# Reading a minibinder's interface with a four-helix bundle

The surface this binder covers is a long, mostly helical face of a four-helix bundle protein from Bacteroidota. Acidic and polar side chains run along it, interspersed with hydrophobic ones. The binder is an 82-residue miniprotein that lays two helices against this face.

Target sequence: MLNLSHKKLIAWQRAIEFLPVLYQLAEKLPNEERYNLVSQMKRAGLSVSNNLAEGSSRKSKLEKNRFFEIACSSLVEIDNCIEASLILKFLSKNDINNAETKLEEMFKLISGLIASNNK

Starting binder sequence: SPSDEKRRAIRELLAQLRRAARRADSIYRFYSQRIDDYRNDDGDDGDDDRRELIEYLRDLRDRSRRRARMWRRLIRRVARDN

In silico complex, binder last:
């Protein structure tokens, strides 16, 4: 297992810790959504941590921020999937409270990384 | 009563759809501000790299606007049919 600098990022640690929460939430979706909402949620979850790691490895601040922006957009994608799941009644508000809190925290952390690179 | 249950269900659906539209509006405003921040940045990096990032963010912003329009279309349909 590589010991790279992205593992010191709090945002990356939160993104990794979020994966079991997200996967457990996706398992509550009906079987018919396995190749739709479930697939989209899981792919977007992995995309957050992968893009944080990739951006951490880049040299220029603009190049870093390109990857960090993709990580942010992946959080928005997860949020949209959850919203659709609520509207379609696949999930209840009680199912999503923990995931929503973690999404908001990650969004703030990644936005902070982006802002620090713009200075 | 069954009639009260139907009215409650419609109000809850409309509340959820309105929340979704407002969240999409918030994301639109968020990316609009981020774009402005990059346009006002006098960094040393090449203008081409900054321009490409701004174009990417504009695409994300515009997707959020289209999503808000979709939610509002559904709101109007639910309200018209009930």
């Amino acid at each position: 297992m590589l010991n790279l600098s992205h593992k010191k990022l709090i945002a990356w640690q939160r993104a990794i810790e979020f994966l079991p929460v997200l996967y457990q939430l996706a398992e509550k979706l009906p079987n018919e959504e396995r190749y739709n909402l479930v697939s989209q949620m899981k792919r977007a979850g992995l995309s957050v941590s992968n893009n944080l790691a990739e951006g951490s490895s880049r040299k220029s601040k603009l190049e870093k921020n390109r990857f960090f922006e993709i990580a942010c957009s992946s959080l928005v994608e997860i949020d949209n999937c959850i919203e659709a799941s609520l509207i379609l009644k696949f999930l209840s508000k009680n199912d999503i409270n923990n995931a929503e809190t973690k999404l908001e925290e990650m969004f703030k952390l990644i936005s902070g990384l982006i802002a620090s690179n713009n200075k | 009563s069954p009639s009260d249950e139907k009215r409650r269900a419609i109000r809850e659906l409309l509340a959820q759809l309105r929340r979704a539209a407002r969240r999409a509006d918030s994301i639109y405003r968020f990316y609009s501000q981020r774009i402005d921040d990059y346009r006002n940045d006098d960094g040393d990096d090449g203008d081409d790299d900054r321009r490409e990032l701004i174009e990417y963010l504009r695409d994300l912003r515009d997707r959020s606007r289209r999503r808000a329009r979709m939610w509002r279309r559904l709101i109007r349909r639910v309200a018209r049919d009930n």

Every structure and binding outcome here is computed, not measured in an experiment. Each variant is made from the best design so far and compared with it. Target residues are always identified as such, and all others belong to the binder.

## The end near the binder's loop, and the acidic patch

Problem: What happens with Y38→F + L57→R, one mutation in each helix?

Solution: Computed binding goes down sharply. In the starting design, Y38 rests against target L62 and hydrogen-bonds to target N65 and E69, while L57 lies against target E69. Phenylalanine lacks tyrosine's hydroxyl, and arginine puts a charge where leucine was. Either could matter, but the variant cannot be placed reliably on the target, so its contacts are unknown.

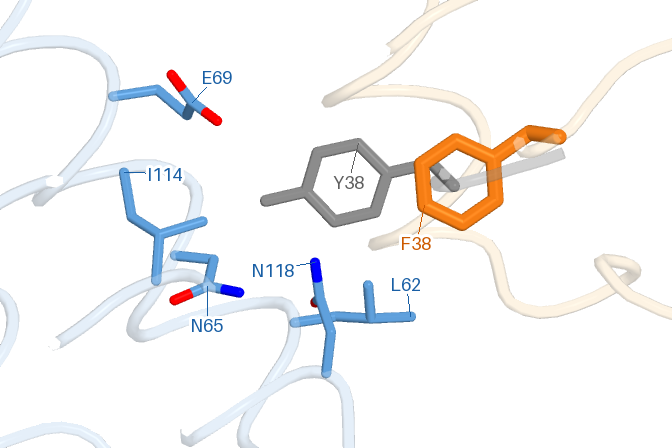
Y38→F is laid onto the earlier pose, with the old side chain gray, the new one orange, and target L62, N65 and E69 blue. Only one of the repeated predictions is pictured each time, with dashes for its possible hydrogen bonds; the text follows the consensus of the predictions, so the two can differ.

Problem: How does the binder fare with R23→S + Y38→H, both in helix 1?

Solution: It is predicted to bind far more weakly. R23 forms salt bridges with target D79 and E83, whereas the short, neutral serine only grazes target D79. H38 keeps a hydrogen bond to target E69 but gives up target L62 and N65. The losses at either position could be responsible.

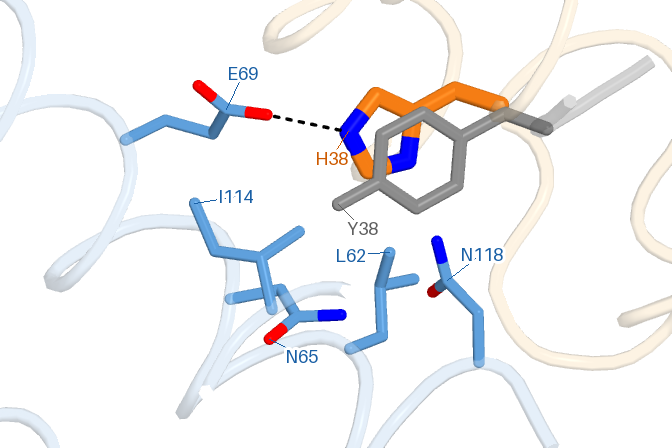
Y38→H is shown with target L62, N65 and E69.

Problem: Suppose a leucine in each helix becomes aromatic, as in L13→F + L53→Y. What follows?

Solution: Predicted affinity decreases steeply. L13 only brushes target I87, while L53 sits against target R66 and E69. The larger rings may not fit, though no dependable bound structure emerges to show this.

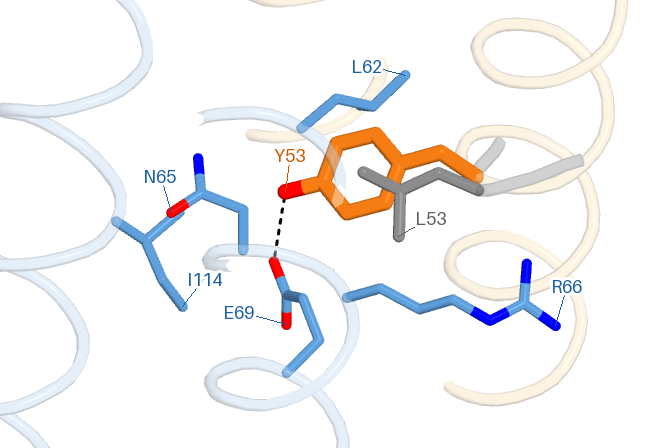
L53→Y appears beside target L62, R66 and E69.

Problem: What does L53→N, in helix 2, do alone?

Solution: The variant is a poorer predicted binder. Asparagine stays against target R66 and hydrogen-bonds to the backbone of target L62, but loses leucine's contact with target E69. Elsewhere, D49 meets target L62 and R67 gains a hydrogen bond to target N80. These additions apparently cannot replace leucine's nonpolar fit, perhaps because polar groups must shed water to enter an interface.

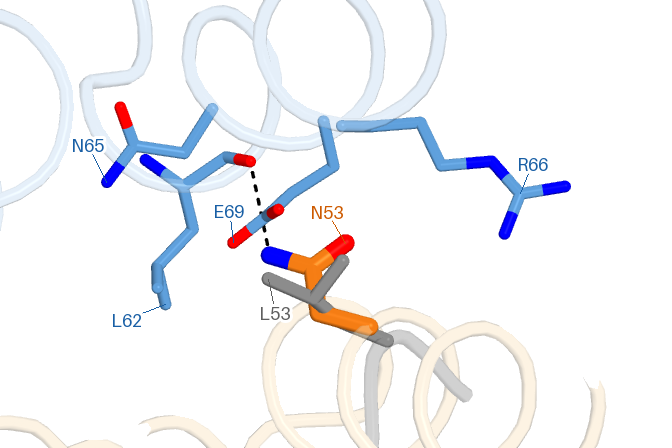
L53→N is drawn with target L62, R66 and E69.

Problem: What comes of putting a lysine in each helix with L13→K + L57→K?

Solution: Predicted affinity is much lower. The leucines by target I87 and E69 become charged, and the binding arrangement turns uncertain. Lysine near glutamate sounds attractive, but L57 may serve by covering the carbon stem of target E69 or by steadying the binder's own helices.

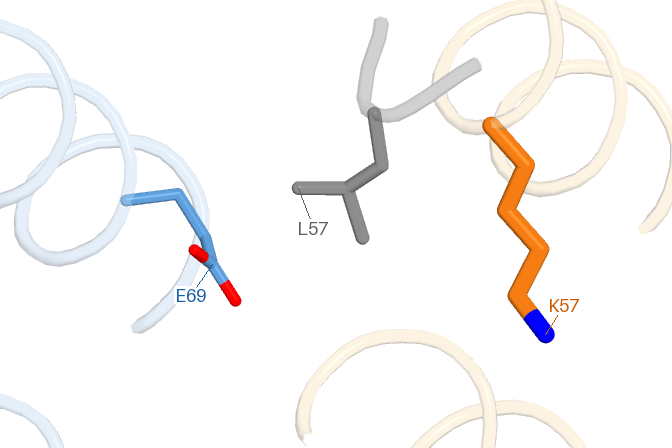
L57→K is overlaid on the earlier pose beside target E69.

Problem: Where do Y38→D + L60→Q, in helices 1 and 2, take the design?

Solution: Computed binding goes far down. Aspartate brings negative charge toward target E69, formerly a hydrogen-bond partner, and glutamine replaces a leucine resting on target S73. Repulsion and lost packing are plausible causes, but there is no trustworthy model of this complex.

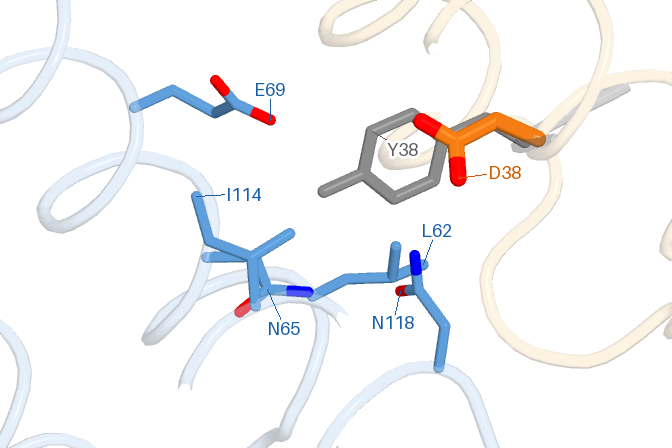
Y38→D is set on the earlier pose near target L62, N65 and E69.

Problem: What if both of these helix 1 tyrosines change, in Y31→V + Y38→H?

Solution: The result is a far poorer predicted binder, with no settled position on the target. Y31 only skims target S73 and V76, though valine's branching could weaken the helix. Histidine at 38 has now appeared in two large declines, which casts suspicion on it without isolating it.

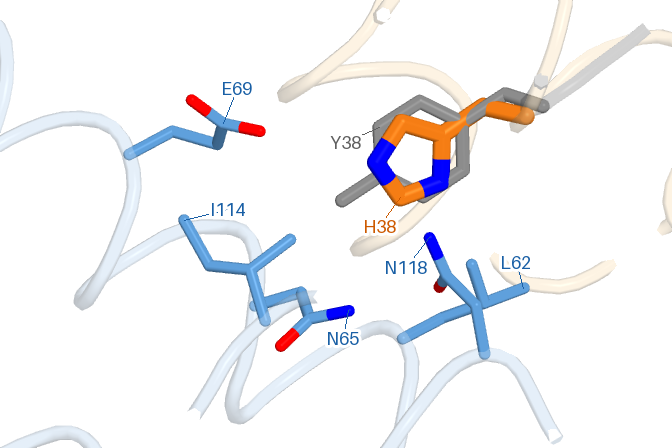
Y38→H is superimposed on the earlier pose with target L62, N65 and E69.

## Helix 2's outer stretch and helix 1's tip

Problem: Farther along helix 2, what is the effect of R67→H?

Solution: Predicted affinity decreases greatly. Arginine lies against target N80, which the shorter histidine scarcely reaches, and L53 also loses contact with target E69. Since this mutation stands alone, position 67 matters, probably because its reach helps seat the helix.

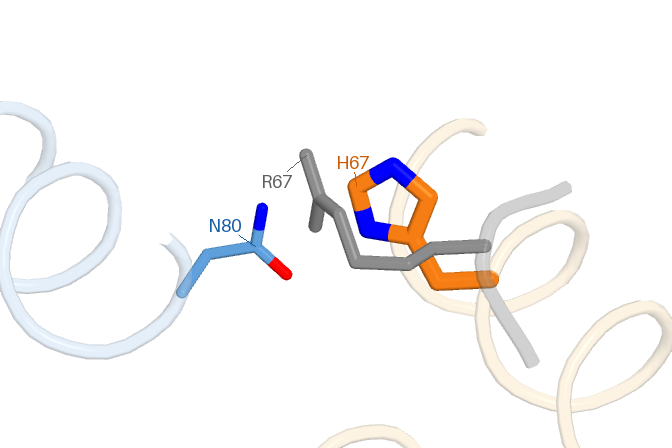
R67→H is shown next to target N80.

Problem: How do Y38→D + D47→P, in helix 1 and the loop, work out together?

Solution: This variant is predicted to bind much more weakly, and its placement is unresolved. D47 has no lasting target contact to lose, although proline could reshape the loop. Aspartate at 38 may again be repelled by target E69.

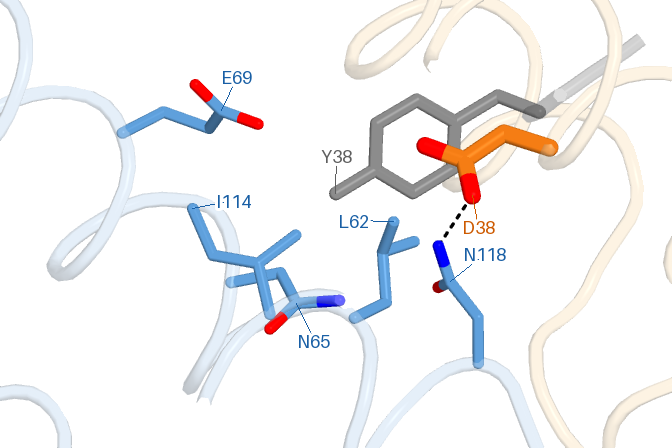
Y38→D appears with target L62, N65 and E69.

Problem: What about R34→K + Y38→R, a turn apart on helix 1?

Solution: Computed binding goes down a long way. R34 lies against target E69 and I114 and forms a salt bridge with that glutamate. Both replacements are positive, yet no convincing complex is predicted. Opposite charge alone seems insufficient around target E69, where shape and hydrogen-bond geometry may also count.

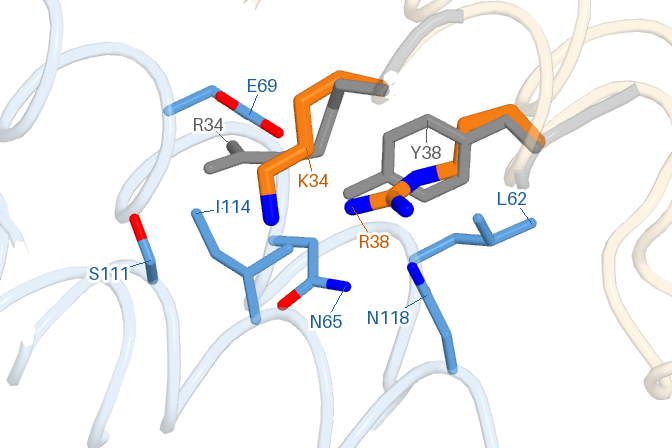
R34→K + Y38→R are laid onto the earlier pose among target N65, E69, S111 and I114.

Problem: Toward the far end of helix 2, what does W71→Y do?

Solution: Predicted affinity increases, and this variant becomes the best design so far. Tyrosine rests on target I87, as tryptophan did. Elsewhere, R23 gains a salt bridge to target E100, R67 hydrogen-bonds to target N80, and R19 is no longer close to the like-charged target K93, although Y38 leaves target L62. The smaller ring may let the binder settle more favorably. Y71 is carried forward.

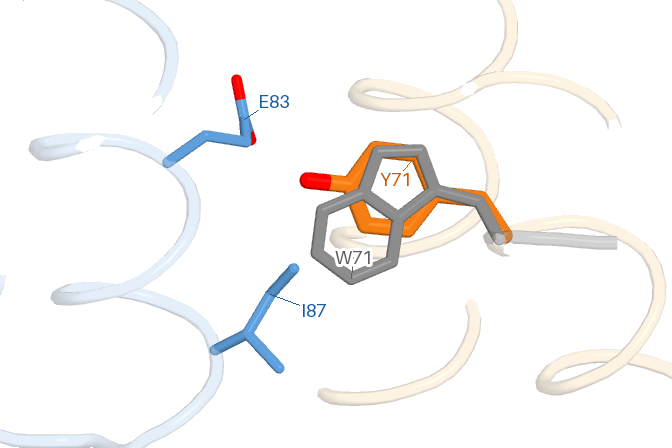
W71→Y is drawn beside target E83 and I87.

## Along the two helical faces

Problem: With Y71 in place, what follows from A20→K + Y31→Q in helix 1?

Solution: Predicted affinity is far lower. A20 tucks against target E83, while Y31 makes only glancing contact with target C72, S73 and V76. Lysine may be too large for alanine's space despite its complementary charge. That remains an inference, since the variant has no reliable bound arrangement and also loses an aromatic ring.

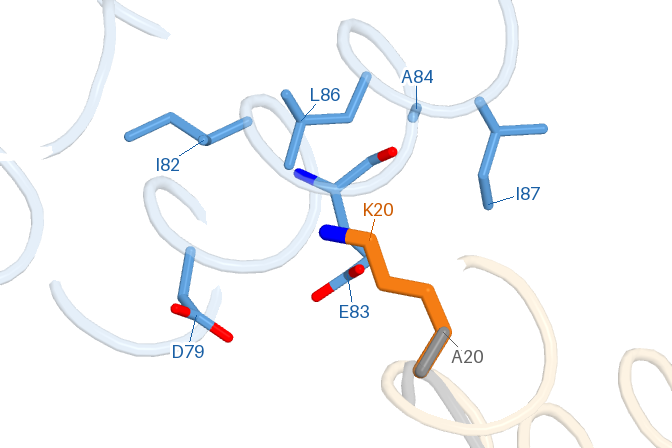
A20→K is overlaid on the earlier pose near target D79, E83, L86 and I87.

Problem: How does the design respond to E52→R + L57→M in helix 2?

Solution: Computed binding stays about level, and neither mutation is kept. E52 only brushes target R66, and arginine finds no steady partner. Methionine preserves leucine's contact with target E69. Meanwhile R50 meets target L62 and L53 meets target R66, but Y38 loses its hydrogen bond to target N65 and R19 nears target K93. Set beside the arginine and lysine variants, this suggests that position 57 prefers a nonpolar side chain.

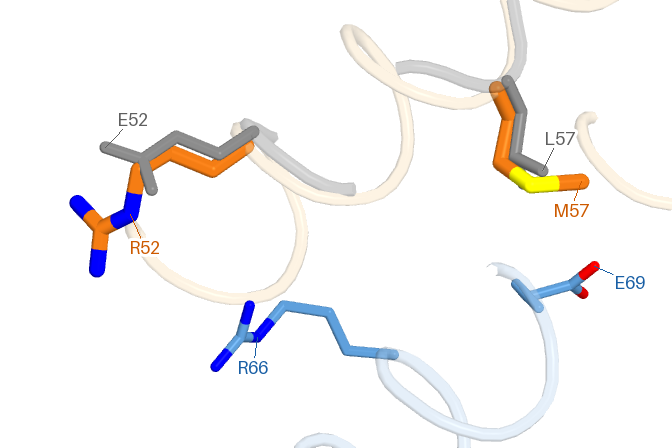
E52→R + L57→M are shown with target R66 and E69.

Problem: What happens when R19→Q removes a positive charge from helix 1?

Solution: Predicted affinity is essentially unchanged, and R19 stays. Its salt bridges to target E83 and E100 give way to a faint contact with target K93, and R23 loses its bridges to target D79 and E100. A new hydrogen bond from Q16 to target K89 may compensate, or these salt bridges may be worth little, as is common where water competes for the charges.

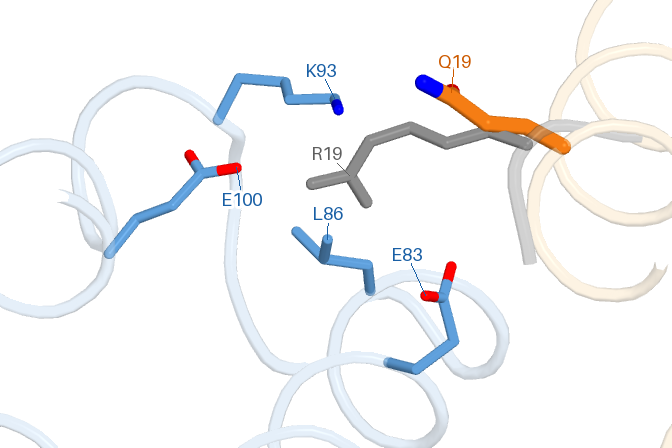
R19→Q appears among target E83, L86, K93 and E100.

Problem: What should we expect from Q16→R + F30→A, both in helix 1?

Solution: The variant is predicted to bind more weakly. Position 16 still touches target L86 and position 30 still touches target F107, but alanine offers much less hydrophobic surface than phenylalanine. R23 also loses its salt bridge to target E83, and Y56 its hydrogen bond to target S73. Neither mutation can be blamed alone.

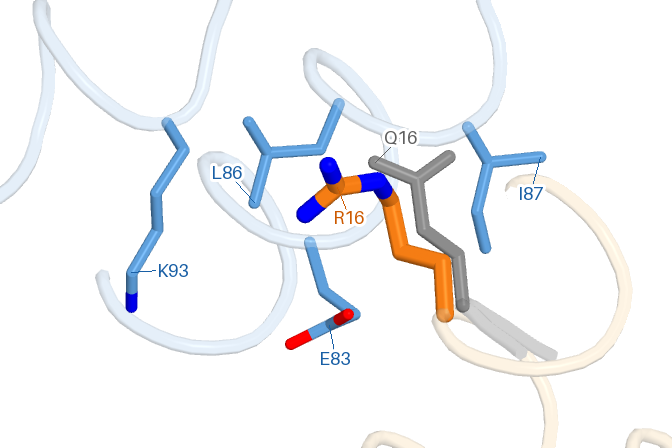
Q16→R is drawn with target E83, L86, I87 and K93.

Problem: What is the result of Y38→T + R69→A, one in each helix?

Solution: Predicted affinity decreases. In the best design so far, Y38 hydrogen-bonds to target N65 and E69 and leans on target N118, whereas threonine retains only a trace of that last contact. R19 also approaches target K93, and L53 meets target R66. Position 69 has no stable target contact before or after, so the lost tyrosine is the likelier cause.

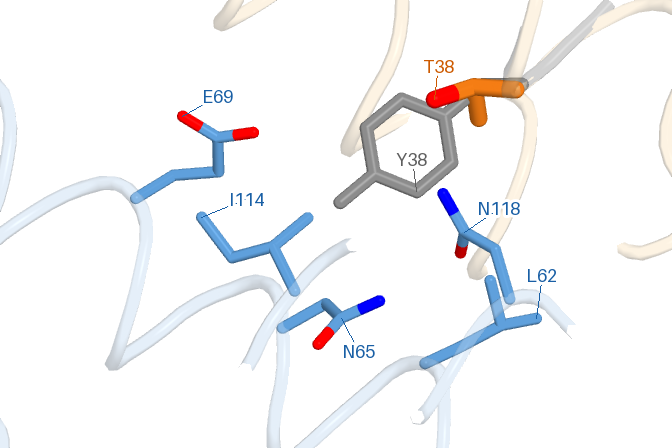
Y38→T is shown near target N65, E69 and N118.

## The hydrophobic edge beside the acidic patch

Problem: Back on helix 2, what does Y71→I do?

Solution: Computed binding goes down steeply. Isoleucine loses the ring's contact with target I87. R19 loses its bridges to target E83 and E100, R23 loses target E100, and D49 approaches the like-charged target E63. Contacts gained by Y38 with target L62 and by L53 with target R66 do not make up the difference. Position 71 seems to need a ring's reach and shape, beyond simple hydrophobicity.

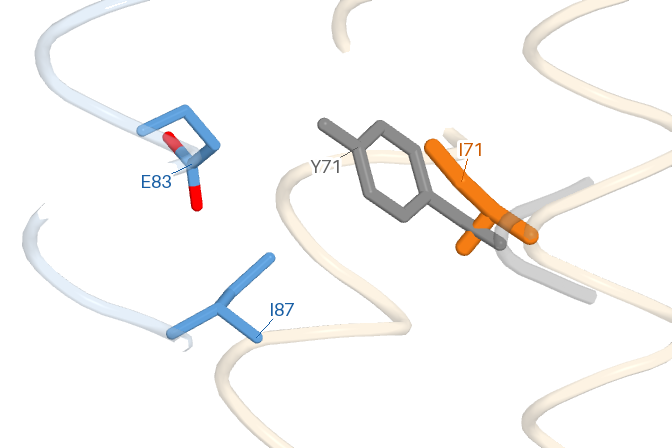
Y71→I appears beside target E83 and I87.

Problem: What comes of Q16→N + R23→K, which shorten two side chains on helix 1?

Solution: This variant is predicted to bind more tightly, and both mutations are kept. N16 retains the contact with target L86 and adds target I87. K23 preserves the salt bridges to target D79, E83 and E100 and now also nestles against target D79 and E83. Similar chemistry in smaller side chains may allow a closer fit, though the credit cannot be divided.

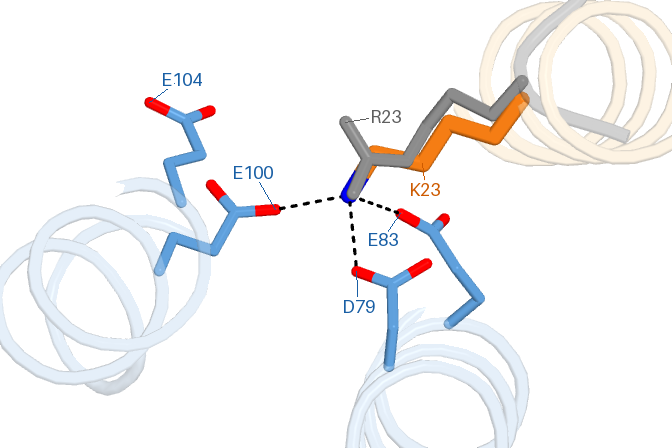
R23→K is drawn with target D79, E83, E100 and E104.

## The whole interface

The best design overall carries Q16→N + R23→K + W71→Y. Its predicted affinity is far higher than the starting design's, and its interface is modelled with confidence.

Final binder sequence: SPSDEKRRAIRELLANLRRAARKADSIYRFYSQRIDDYRNDDGDDGDDDRRELIEYLRDLRDRSRRRARMYRRLIRRVARDN

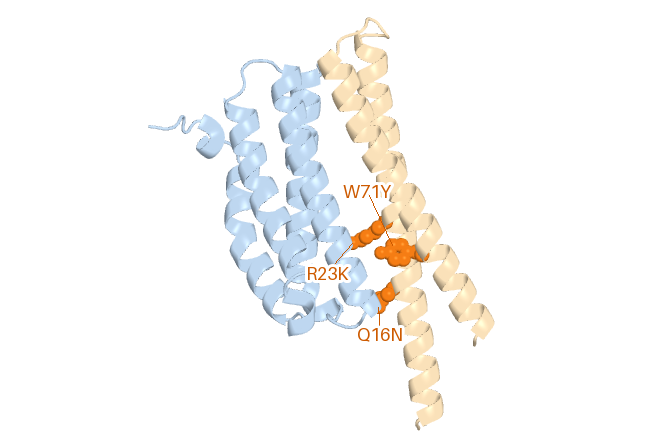
The final complex shows the target in pale blue and the binder in pale orange, with the side chains changed by Q16→N + R23→K + W71→Y as orange spheres.

What does this target want from a binder? At the acidic patch of target D79, E83 and E100, the predictions favor a positive residue at 23, with lysine alongside N16 doing best, and probably a small one at 20. The charge at 19 appears dispensable. Against target I87 they favor an aromatic ring at 71, tyrosine above tryptophan. Single mutations also support arginine at 67, reaching target N80, and leucine at 53, beside target E69.

Paired mutations point less firmly to tyrosine at 38, arginine at 34 and leucine or methionine at 57 around target E69, with F30 against target F107 and L60 against target S73. The predictions discourage histidine at 67, isoleucine at 71, trading nonpolar packing for polar groups, and adding positive charge merely because an acidic target residue is nearby.